# Designing a minibinder against a YgiT-type zinc finger protein

The target is a bacterial YgiT-type zinc finger domain-containing protein.

Target sequence: MTRRYPKCHFCEGRVAEQRITVDYRWGEDLVAILKNVPAGVCEVCGEQYFKAQVVKAMEREARSRTKPKEMQTVPVRELKVA

Starting binder sequence: SHLVLFVTIRLIGGRQLITQVGAVDDPDDPDATEATFRENAAFLLRLRAENARQRPEPRVRAARERLLEIIRNQ

The predicted pose of the binder on its target:
Amino acid sequence: MTRRYPKCHFCEGRVAEQRITVDYRWGEDLVAILKNVPAGVCEVCGEQYFKAQVVKAMEREARSRTKPKEMQTVPVRELKVA
Amino acid sequence: SHLVLFVTIRLIGGRQLITQVGAVDDPDDPDATEATFRENAAFLLRLRAENARQRPEPRVRAARERLLEIIRNQ
């Protein structure tokens, strides 16, 4: 079922549910890439709203010790600008 | 009595932080129970504390105060 979302705080735009991919981080570490996350996305400004229960599910999935669907190797680089 | 909590999350200083909290009255949502509301509110307060920063962000402070206001009005 599609969830009811608040109106966009920034632009009063319509907030419609989409399934998005979220880079889940804890501090500065990328912990997991979570696919199929339900979020309300403002059709005007793109602001993303997450139900609290969804945030709980994201944390649980990101911390899961079960085998993930896939693994990715991502280069880590330092920017050399003062 | 049928409130469902929502948040926005922003990447600020390399951290994913809750920058807004709101509530929607949704009697048809299976998560719109008093018990679930209290569990989710406690979760959001704990999550904010665990993801604390050395330099406070005003939007994060405002979001926490908004959550506390929503809890008090229940």
């Amino acid at each position: 079922m599609t969830r009811r979302y608040p109106k966009c705080h920034f632009c009063e735009g319509r907030v419609a549910e989409q399934r998005i991919t979220v880079d889940y981080r804890w501090g500065e570490d990328l912990v997991a890439i979570l696919k199929n996350v339900p979020a309300g996305v403002c059709e005007v400004c793109g602001e993303q709203y997450f139900k609290a229960q969804v945030v709980k599910a994201m944390e649980r999935e990101a911390r899961s010790r079960t085998k993930p669907k896939e693994m990715q190797t991502v280069p880590v680089r330092e920017l050399k600008v003062a | 009595s049928h409130l469902v909590l929502f948040v926005t999350i922003r990447l600020i200083g390399g951290r994913q932080l809750i920058t807004q909290v709101g509530a929607v009255d949704d009697p048809d949502d299976p998560d719109a129970t008093e018990a679930t509301f209290r569990e989710n509110a406690a979760f959001l307060l704990r999550l904010r504390a665990e993801n604390a920063r050395q330099r406070p962000e005003p939007r994060v402070r405002a979001a926490r105060e908004r959550l506390l206001e929503i809890i008090r009005n229940q």

All structures and binding outcomes here are computed predictions, not measurements.

## The binder's first helix and first strand

Step 1. What happens with aspartate in place of Asn40 and isoleucine in place of Leu47, both in the binder's first helix?

Result: The pair is predicted to strengthen binding and becomes the incumbent, the design on which further mutations are made. Asn40 hydrogen-bonds to the target's Gln53 and Lys56. Asp40 keeps the first bond and, being negative, forms a salt bridge with the lysine. Position 47 only grazes the target with either side chain, so the bridge is a plausible cause, although neither mutation is tested alone.

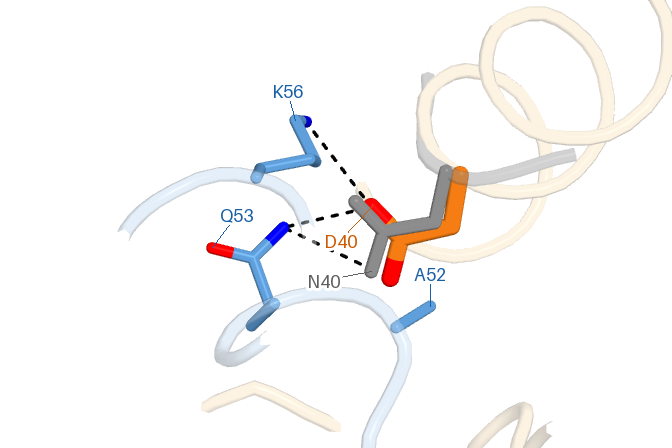
Aspartate (orange) in place of the binder's Asn40 (gray), with the target's Ala52, Gln53 and Lys56 in blue. In every panel, a dashed line is a polar contact in that particular model; the text follows the consensus of the predictions, so the two can differ.

Step 2. How does asparagine in place of Arg10, on the binder's first strand, fare?

Result: It is strongly disfavored by the calculation, and the incumbent stays. Arg10 forms a salt bridge with the target's Glu47, which a short, neutral amide cannot reproduce. That loss may be the reason, but the variant cannot be placed reliably on the target.

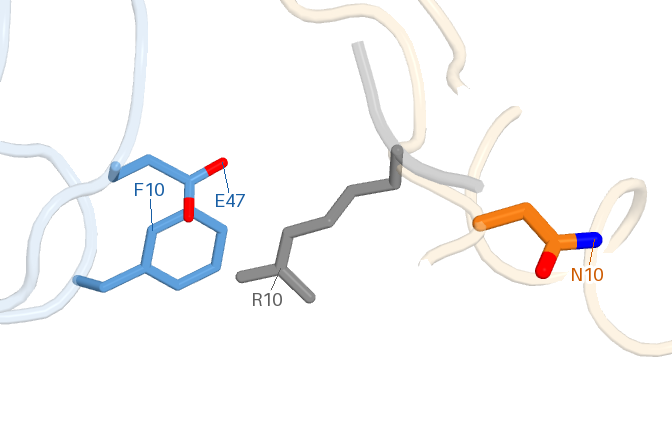
Asparagine in place of the binder's Arg10, with the target's Phe10 and Glu47.

Step 3. What about phenylalanine in place of Val7, on the same strand?

Result: Binding is predicted to weaken greatly, so the mutation is dropped. Val7 shares a backbone hydrogen bond with the target's Phe50, pairing strand with strand. A bulky ring might crowd this pairing, though there is no trustworthy model of the complex to confirm it.

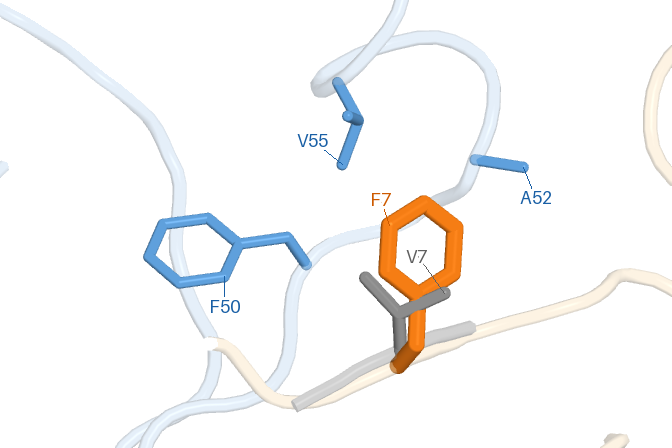
Phenylalanine in place of the binder's Val7, with the target's Phe50, Ala52 and Val55.

Step 4. What if the binder has valine in place of Phe6, isoleucine in place of Val7 and isoleucine in place of Glu50?

Result: The combination is predicted to be harmful and is set aside. The ring of Phe6 lies against the target's Tyr5, Pro6, Tyr49, Phe50 and Lys51, whereas the smaller valine reaches only Pro6 and Tyr49. Ile7 keeps its backbone bond and adds packing against the target's Phe50 and Val55. In the binder's helix, position 50 leaves the target's Trp26, and Arg46 loses its salt bridge to the target's Glu59. The losses appear to outweigh the added packing.

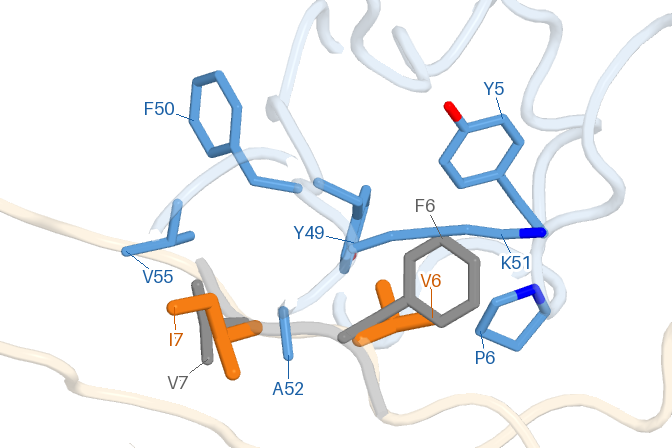
Valine in place of the binder's Phe6 and isoleucine in place of Val7, with target residues including Pro6, Tyr49, Phe50 and Val55.

## The two strands and their surroundings

Step 5. What follows from methionine in place of Gln20, on the binder's second strand, with leucine back in place of Ile47?

Result: The calculation disfavors the pair, and the incumbent stands. Met20 keeps glutamine's contact with the target's His9 and adds Tyr49, while Leu47 makes only glancing contact. Elsewhere, the binder's Arg15 leaves the target's Glu28, and the binder's Asp26 loses a hydrogen bond to the backbone of the target's Arg4. Extra packing at one spot need not improve the whole interface.

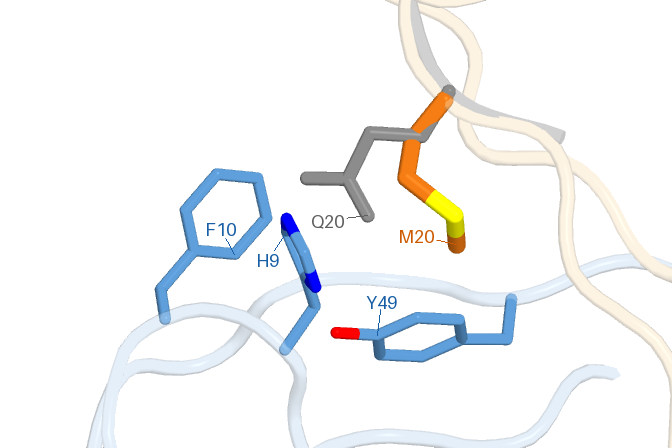
Methionine in place of the binder's Gln20, with the target's His9, Phe10 and Tyr49.

Step 6. How does the binder do with tryptophan in place of Phe6, glutamate in place of Val7 and asparagine in place of Arg46?

Result: Predicted binding is much weaker, and none of these is kept. Trp6 touches the target's Pro6, His9 and Tyr49 but gives up Tyr5, Phe50 and Lys51. Glu7 retains the backbone bond yet sets a charge against the target's nonpolar Val55, which is probably costly. Asn46 cannot replace arginine's salt bridge to the target's Glu59. Any of the three could contribute.

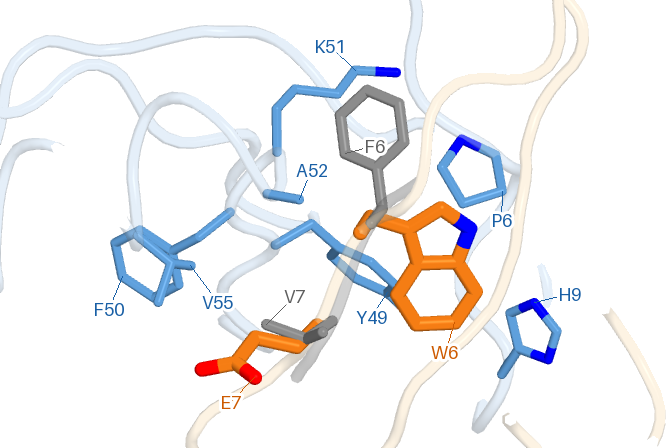
Tryptophan in place of the binder's Phe6 and glutamate in place of Val7, with target residues including Pro6, His9, Tyr49 and Val55.

Step 7. What if the binder takes valine in place of Phe6, asparagine in place of Asp26 and threonine in place of Phe43?

Result: This set is predicted to be very harmful and is discarded. Val6 again reaches only the target's Pro6 and Tyr49. In a binder loop, Asn26 merely brushes the target's Arg4, where aspartate packs and hydrogen-bonds. In the helix, Thr43 holds the target's Lys56 but loses Val55. Removing two aromatic rings probably sacrifices nonpolar contact, though the loop change may matter too.

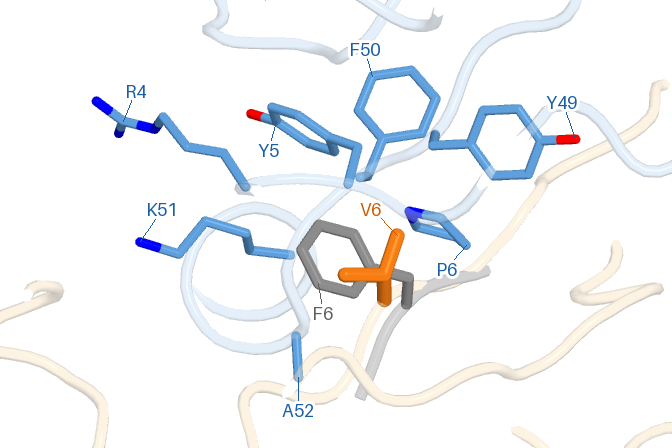
Valine in place of the binder's Phe6, with target residues including Tyr5, Pro6, Tyr49, Phe50 and Lys51.

Step 8. What does glutamate in place of Gly22 do on the binder's second strand?

Result: It is favored by the calculation and joins the incumbent. Glycine has no side chain and makes no lasting contact, while Glu22 rests against the target's Pro6. The binder's Phe6 also reaches the target's Arg4, although some contacts lapse, including the salt bridge from the binder's Arg46. Since proline is uncharged, the benefit may come from glutamate's carbon chain more than its charge.

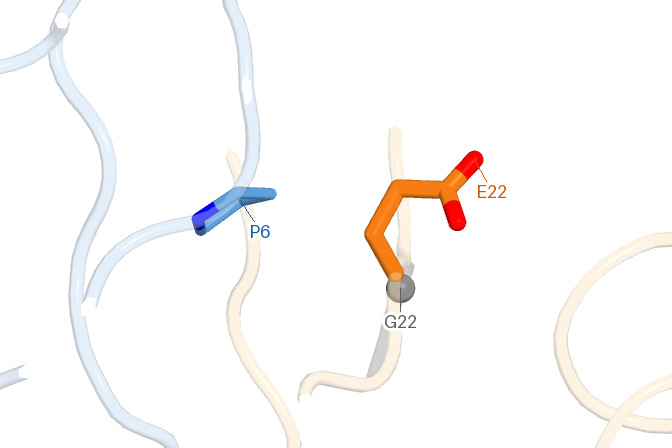
Glutamate in place of the binder's Gly22, with the target's Pro6.

## Polar contacts of the loop and strands

Step 9. What is the effect of leucine in place of Asp31, in the binder's loop?

Result: The mutation is predicted to weaken binding, so Asp31 stays. Aspartate lies against the target's Lys51 and Gln53 and forms a salt bridge with the lysine. Leucine maintains neither contact, suggesting that charge holds this part of the loop to the target.

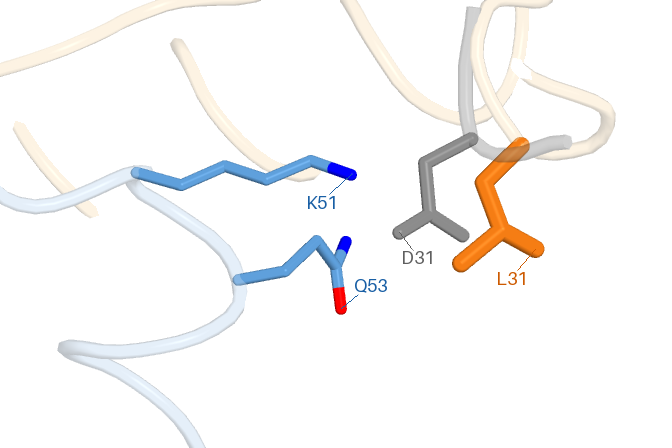
Leucine in place of the binder's Asp31, with the target's Lys51 and Gln53.

Step 10. How do phenylalanine in place of Arg10, glutamine in place of Arg15 and serine in place of Gln20 affect the binder?

Result: The calculation strongly disfavors them, leaving the incumbent unchanged. The binder's Phe10 loses the salt bridge to the target's Glu47 and finds no other partner. Gln15 still touches the target's Gly27. Short Ser20 scarcely reaches the target's His9 and lacks glutamine's hydrogen bond to Tyr49. The outcome fits step 2 in suggesting that Arg10 matters, without isolating it.

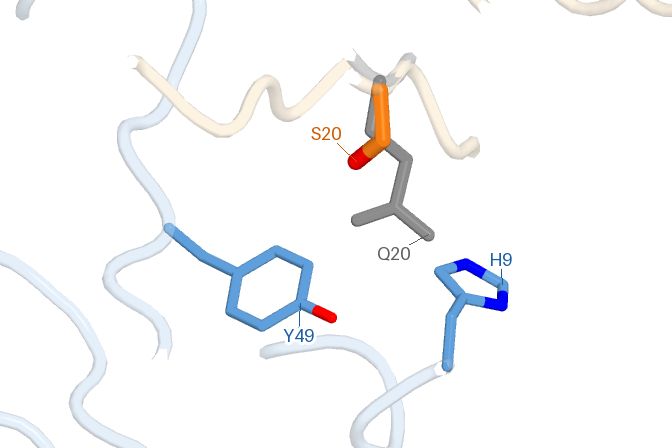
Serine in place of the binder's Gln20, with the target's His9 and Tyr49.

Step 11. What happens with aspartate in place of Gln16, on the binder's second strand?

Result: A large loss of binding is predicted, and Gln16 is retained. Glutamine hydrogen-bonds to the backbone of the target's Asp23 and Arg25 and lies against Tyr24 and Arg25. Aspartate only skims the latter two. It is shorter and lacks the amide's hydrogen-bond donor, which probably explains the loss.

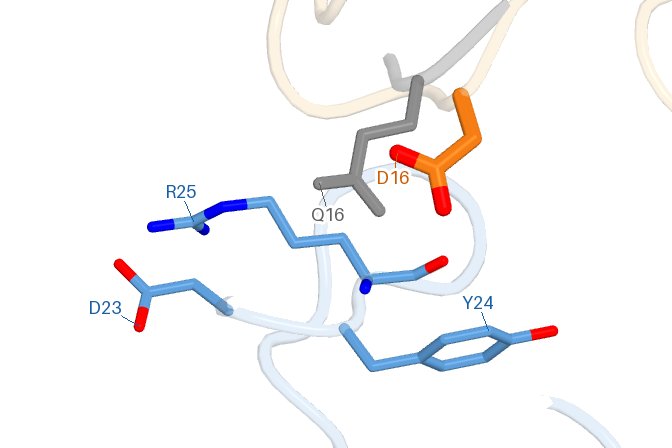
Aspartate in place of the binder's Gln16, with the target's Asp23, Tyr24 and Arg25.

Step 12. What about glutamate in place of Leu5 and aspartate in place of Gln20, one on each binder strand?

Result: The pair is predicted to be very harmful and is not adopted. In the incumbent, Leu5 shares a backbone hydrogen bond with the target's Ala52, and Gln20 meets the target's His9 and Tyr49. The variant has no dependable bound arrangement, so its contacts cannot explain the outcome. One possibility is that a charge at position 5 unsettles the pairing strand.

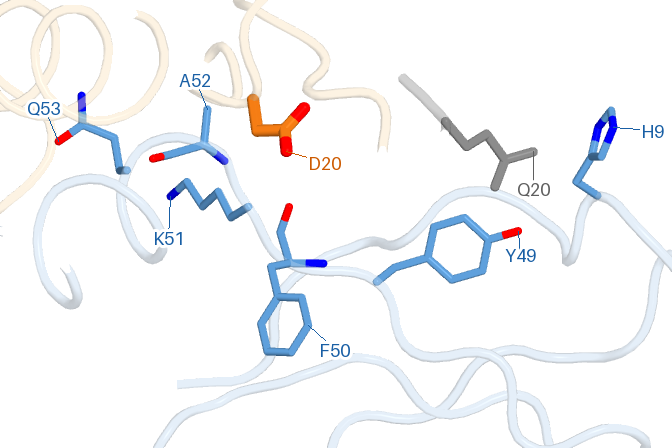
Aspartate in place of the binder's Gln20, overlaid on the earlier design's pose, with target residues including His9 and Tyr49.

Step 13. How does tyrosine in place of Arg15 fare on the binder's second strand?

Result: It is predicted to be helpful and is carried forward. Both side chains lie against the target's Gly27, so the contacts do not explain the gain. A flat ring may simply sit better on glycine's exposed backbone.

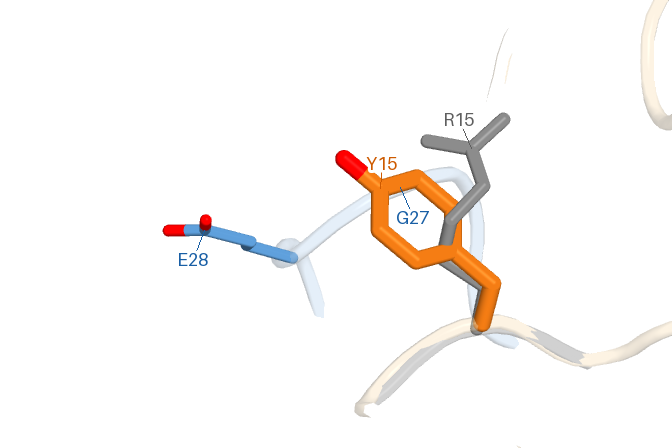
Tyrosine in place of the binder's Arg15, with the target's Gly27 and Glu28.

## Around the target's aromatic residues and helix

Step 14. What if the binder has leucine in place of Ile9, glutamate in place of Gln20 and isoleucine in place of Arg48?

Result: The calculation favors the set, which becomes the incumbent. Leu9 packs against the target's Phe50 as isoleucine does. Glu20 keeps the target's His9 and both packs against and hydrogen-bonds to Tyr49, despite the like charge of the target's Glu47 nearby. Position 48, in the helix, has no persistent target contact either way, but its neighbor Ile47 now meets the target's Trp26. The credit cannot be divided among the mutations.

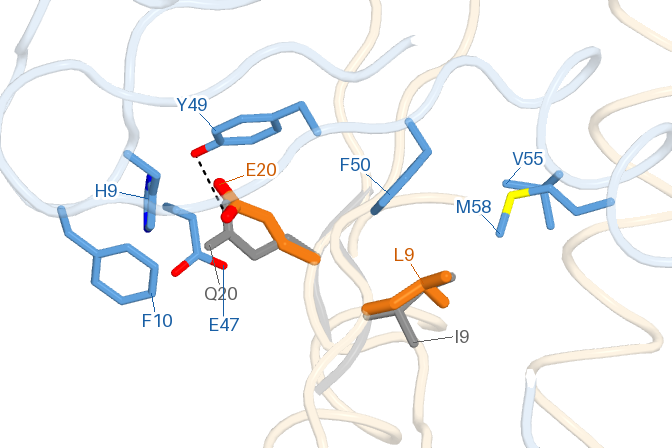
Glutamate in place of the binder's Gln20 and leucine in place of Ile9, with target residues including His9, Glu47, Tyr49 and Phe50.

Step 15. What comes of phenylalanine in place of Asp26, tryptophan in place of Phe43 and serine in place of Ile47 in the binder?

Result: They are predicted to weaken binding sharply and are dropped. Both new rings gain contacts, Phe26 with the target's Tyr5 and Trp43 with its Glu59. However, Ser47 loses the target's Trp26, and the binder's Tyr15 and Gln16 lose hydrogen bonds to the target's Glu28 and Asp23, respectively. The added bulk apparently fails to compensate.

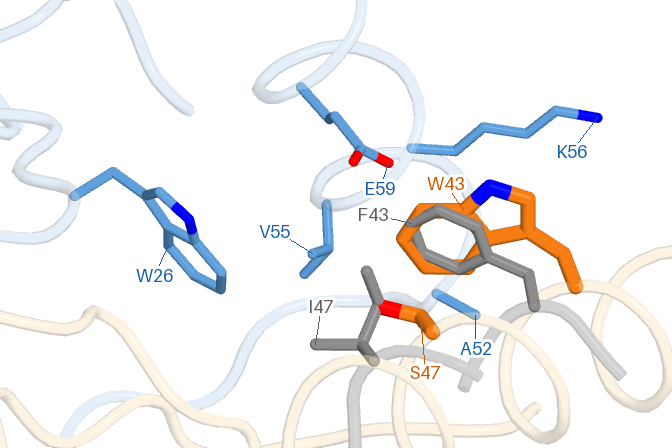
Tryptophan in place of the binder's Phe43 and serine in place of Ile47, with target residues including Trp26, Val55, Lys56 and Glu59.

Step 16. What does aspartate in place of the binder's Glu20 do?

Result: It is predicted to be harmless but no gain, so Glu20 stays. The shorter acid only grazes the target's His9 and Tyr49 and loses the hydrogen bond, but it also avoids the target's Glu47. These effects may cancel. This tolerance casts suspicion on the binder's Glu5 in step 12, although the surrounding sequence differs.

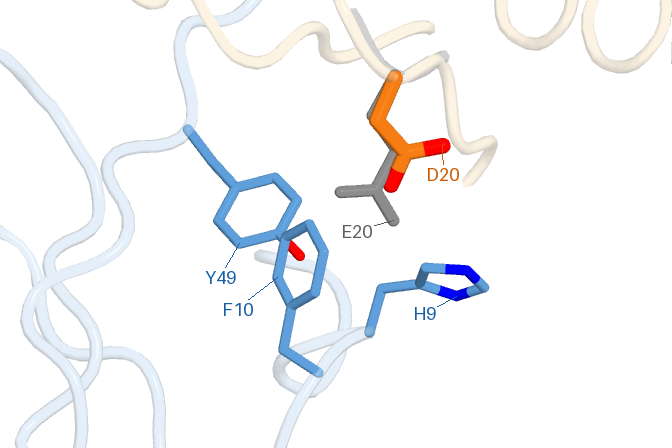
Aspartate in place of the binder's Glu20, with the target's His9, Phe10 and Tyr49.

Step 17. How does the binder respond to lysine in place of Leu11, lysine in place of Glu22 and arginine in place of Phe43?

Result: Predicted binding is about the same, and the incumbent remains. Lys11, on the first strand, packs against the target's like-charged Arg25. Lys22 keeps the target's Pro6 and hydrogen-bonds to the backbone of its Lys7. Arg43 bridges to the target's Glu59 but loses Val55 and sits beside positive Lys56, whose salt bridge shifts from the binder's Asp40 to Glu39. Attractions and repulsions seem to balance.

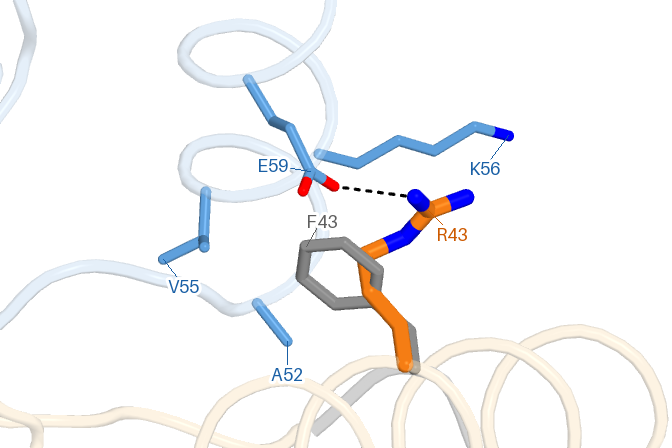
Arginine in place of the binder's Phe43, with the target's Ala52, Val55, Lys56 and Glu59.

Step 18. What happens with tyrosine in place of the binder's Phe6?

Result: The calculation finds little difference, and Phe6 is kept. Both rings contact the target's Tyr5, Pro6, Phe50 and Lys51. Tyrosine adds a hydrogen bond to the backbone of the target's Arg4, which may only repay the cost of taking its hydroxyl out of water.

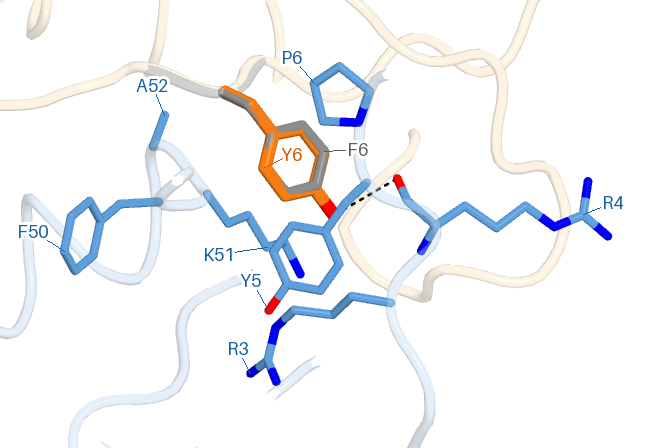
Tyrosine in place of the binder's Phe6, with target residues including Arg4, Tyr5, Pro6, Phe50 and Lys51.

## The whole interface

The best design comes from step 14 and is predicted to bind far better than the start. It carries Leu9, Tyr15, Glu20, Glu22, Asp40, Ile47 and Ile48.

Final binder sequence: SHLVLFVTLRLIGGYQLITEVEAVDDPDDPDATEATFREDAAFLLRIIAENARQRPEPRVRAARERLLEIIRNQ

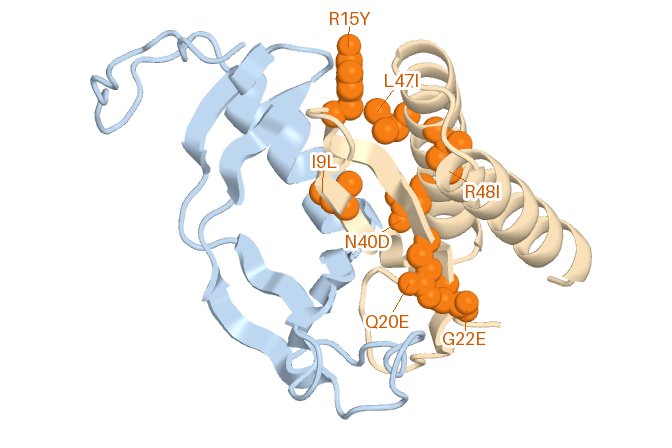
The final complex, with the target in pale blue, the binder in pale orange and side chains that differ from the start as orange spheres.

The predictions favor a binder strand that pairs with the target's Phe50 and Ala52, with nonpolar residues at binder positions 5 and 9, compact valine at 7, and phenylalanine or tyrosine at 6. Around it, they favor Arg10 for the target's Glu47, Gln16 for the target's backbone at Asp23 and Arg25, and aspartates at 31 and 40 for the target's Lys51 and Lys56. Tyrosine at binder position 15 and a side chain at 22 that reaches the target's Pro6 are also favored, while Asp40, Glu20 and Ile47 enter only alongside other mutations.

The predictions argue against shortening the binder's Arg10 or Gln16, putting a ring at position 7, or making position 31 nonpolar. Less certainly, because the evidence comes from combined mutations, they disfavor acids at binder positions 5 and 7, valine or tryptophan at 6, and small polar residues at 43 and 47.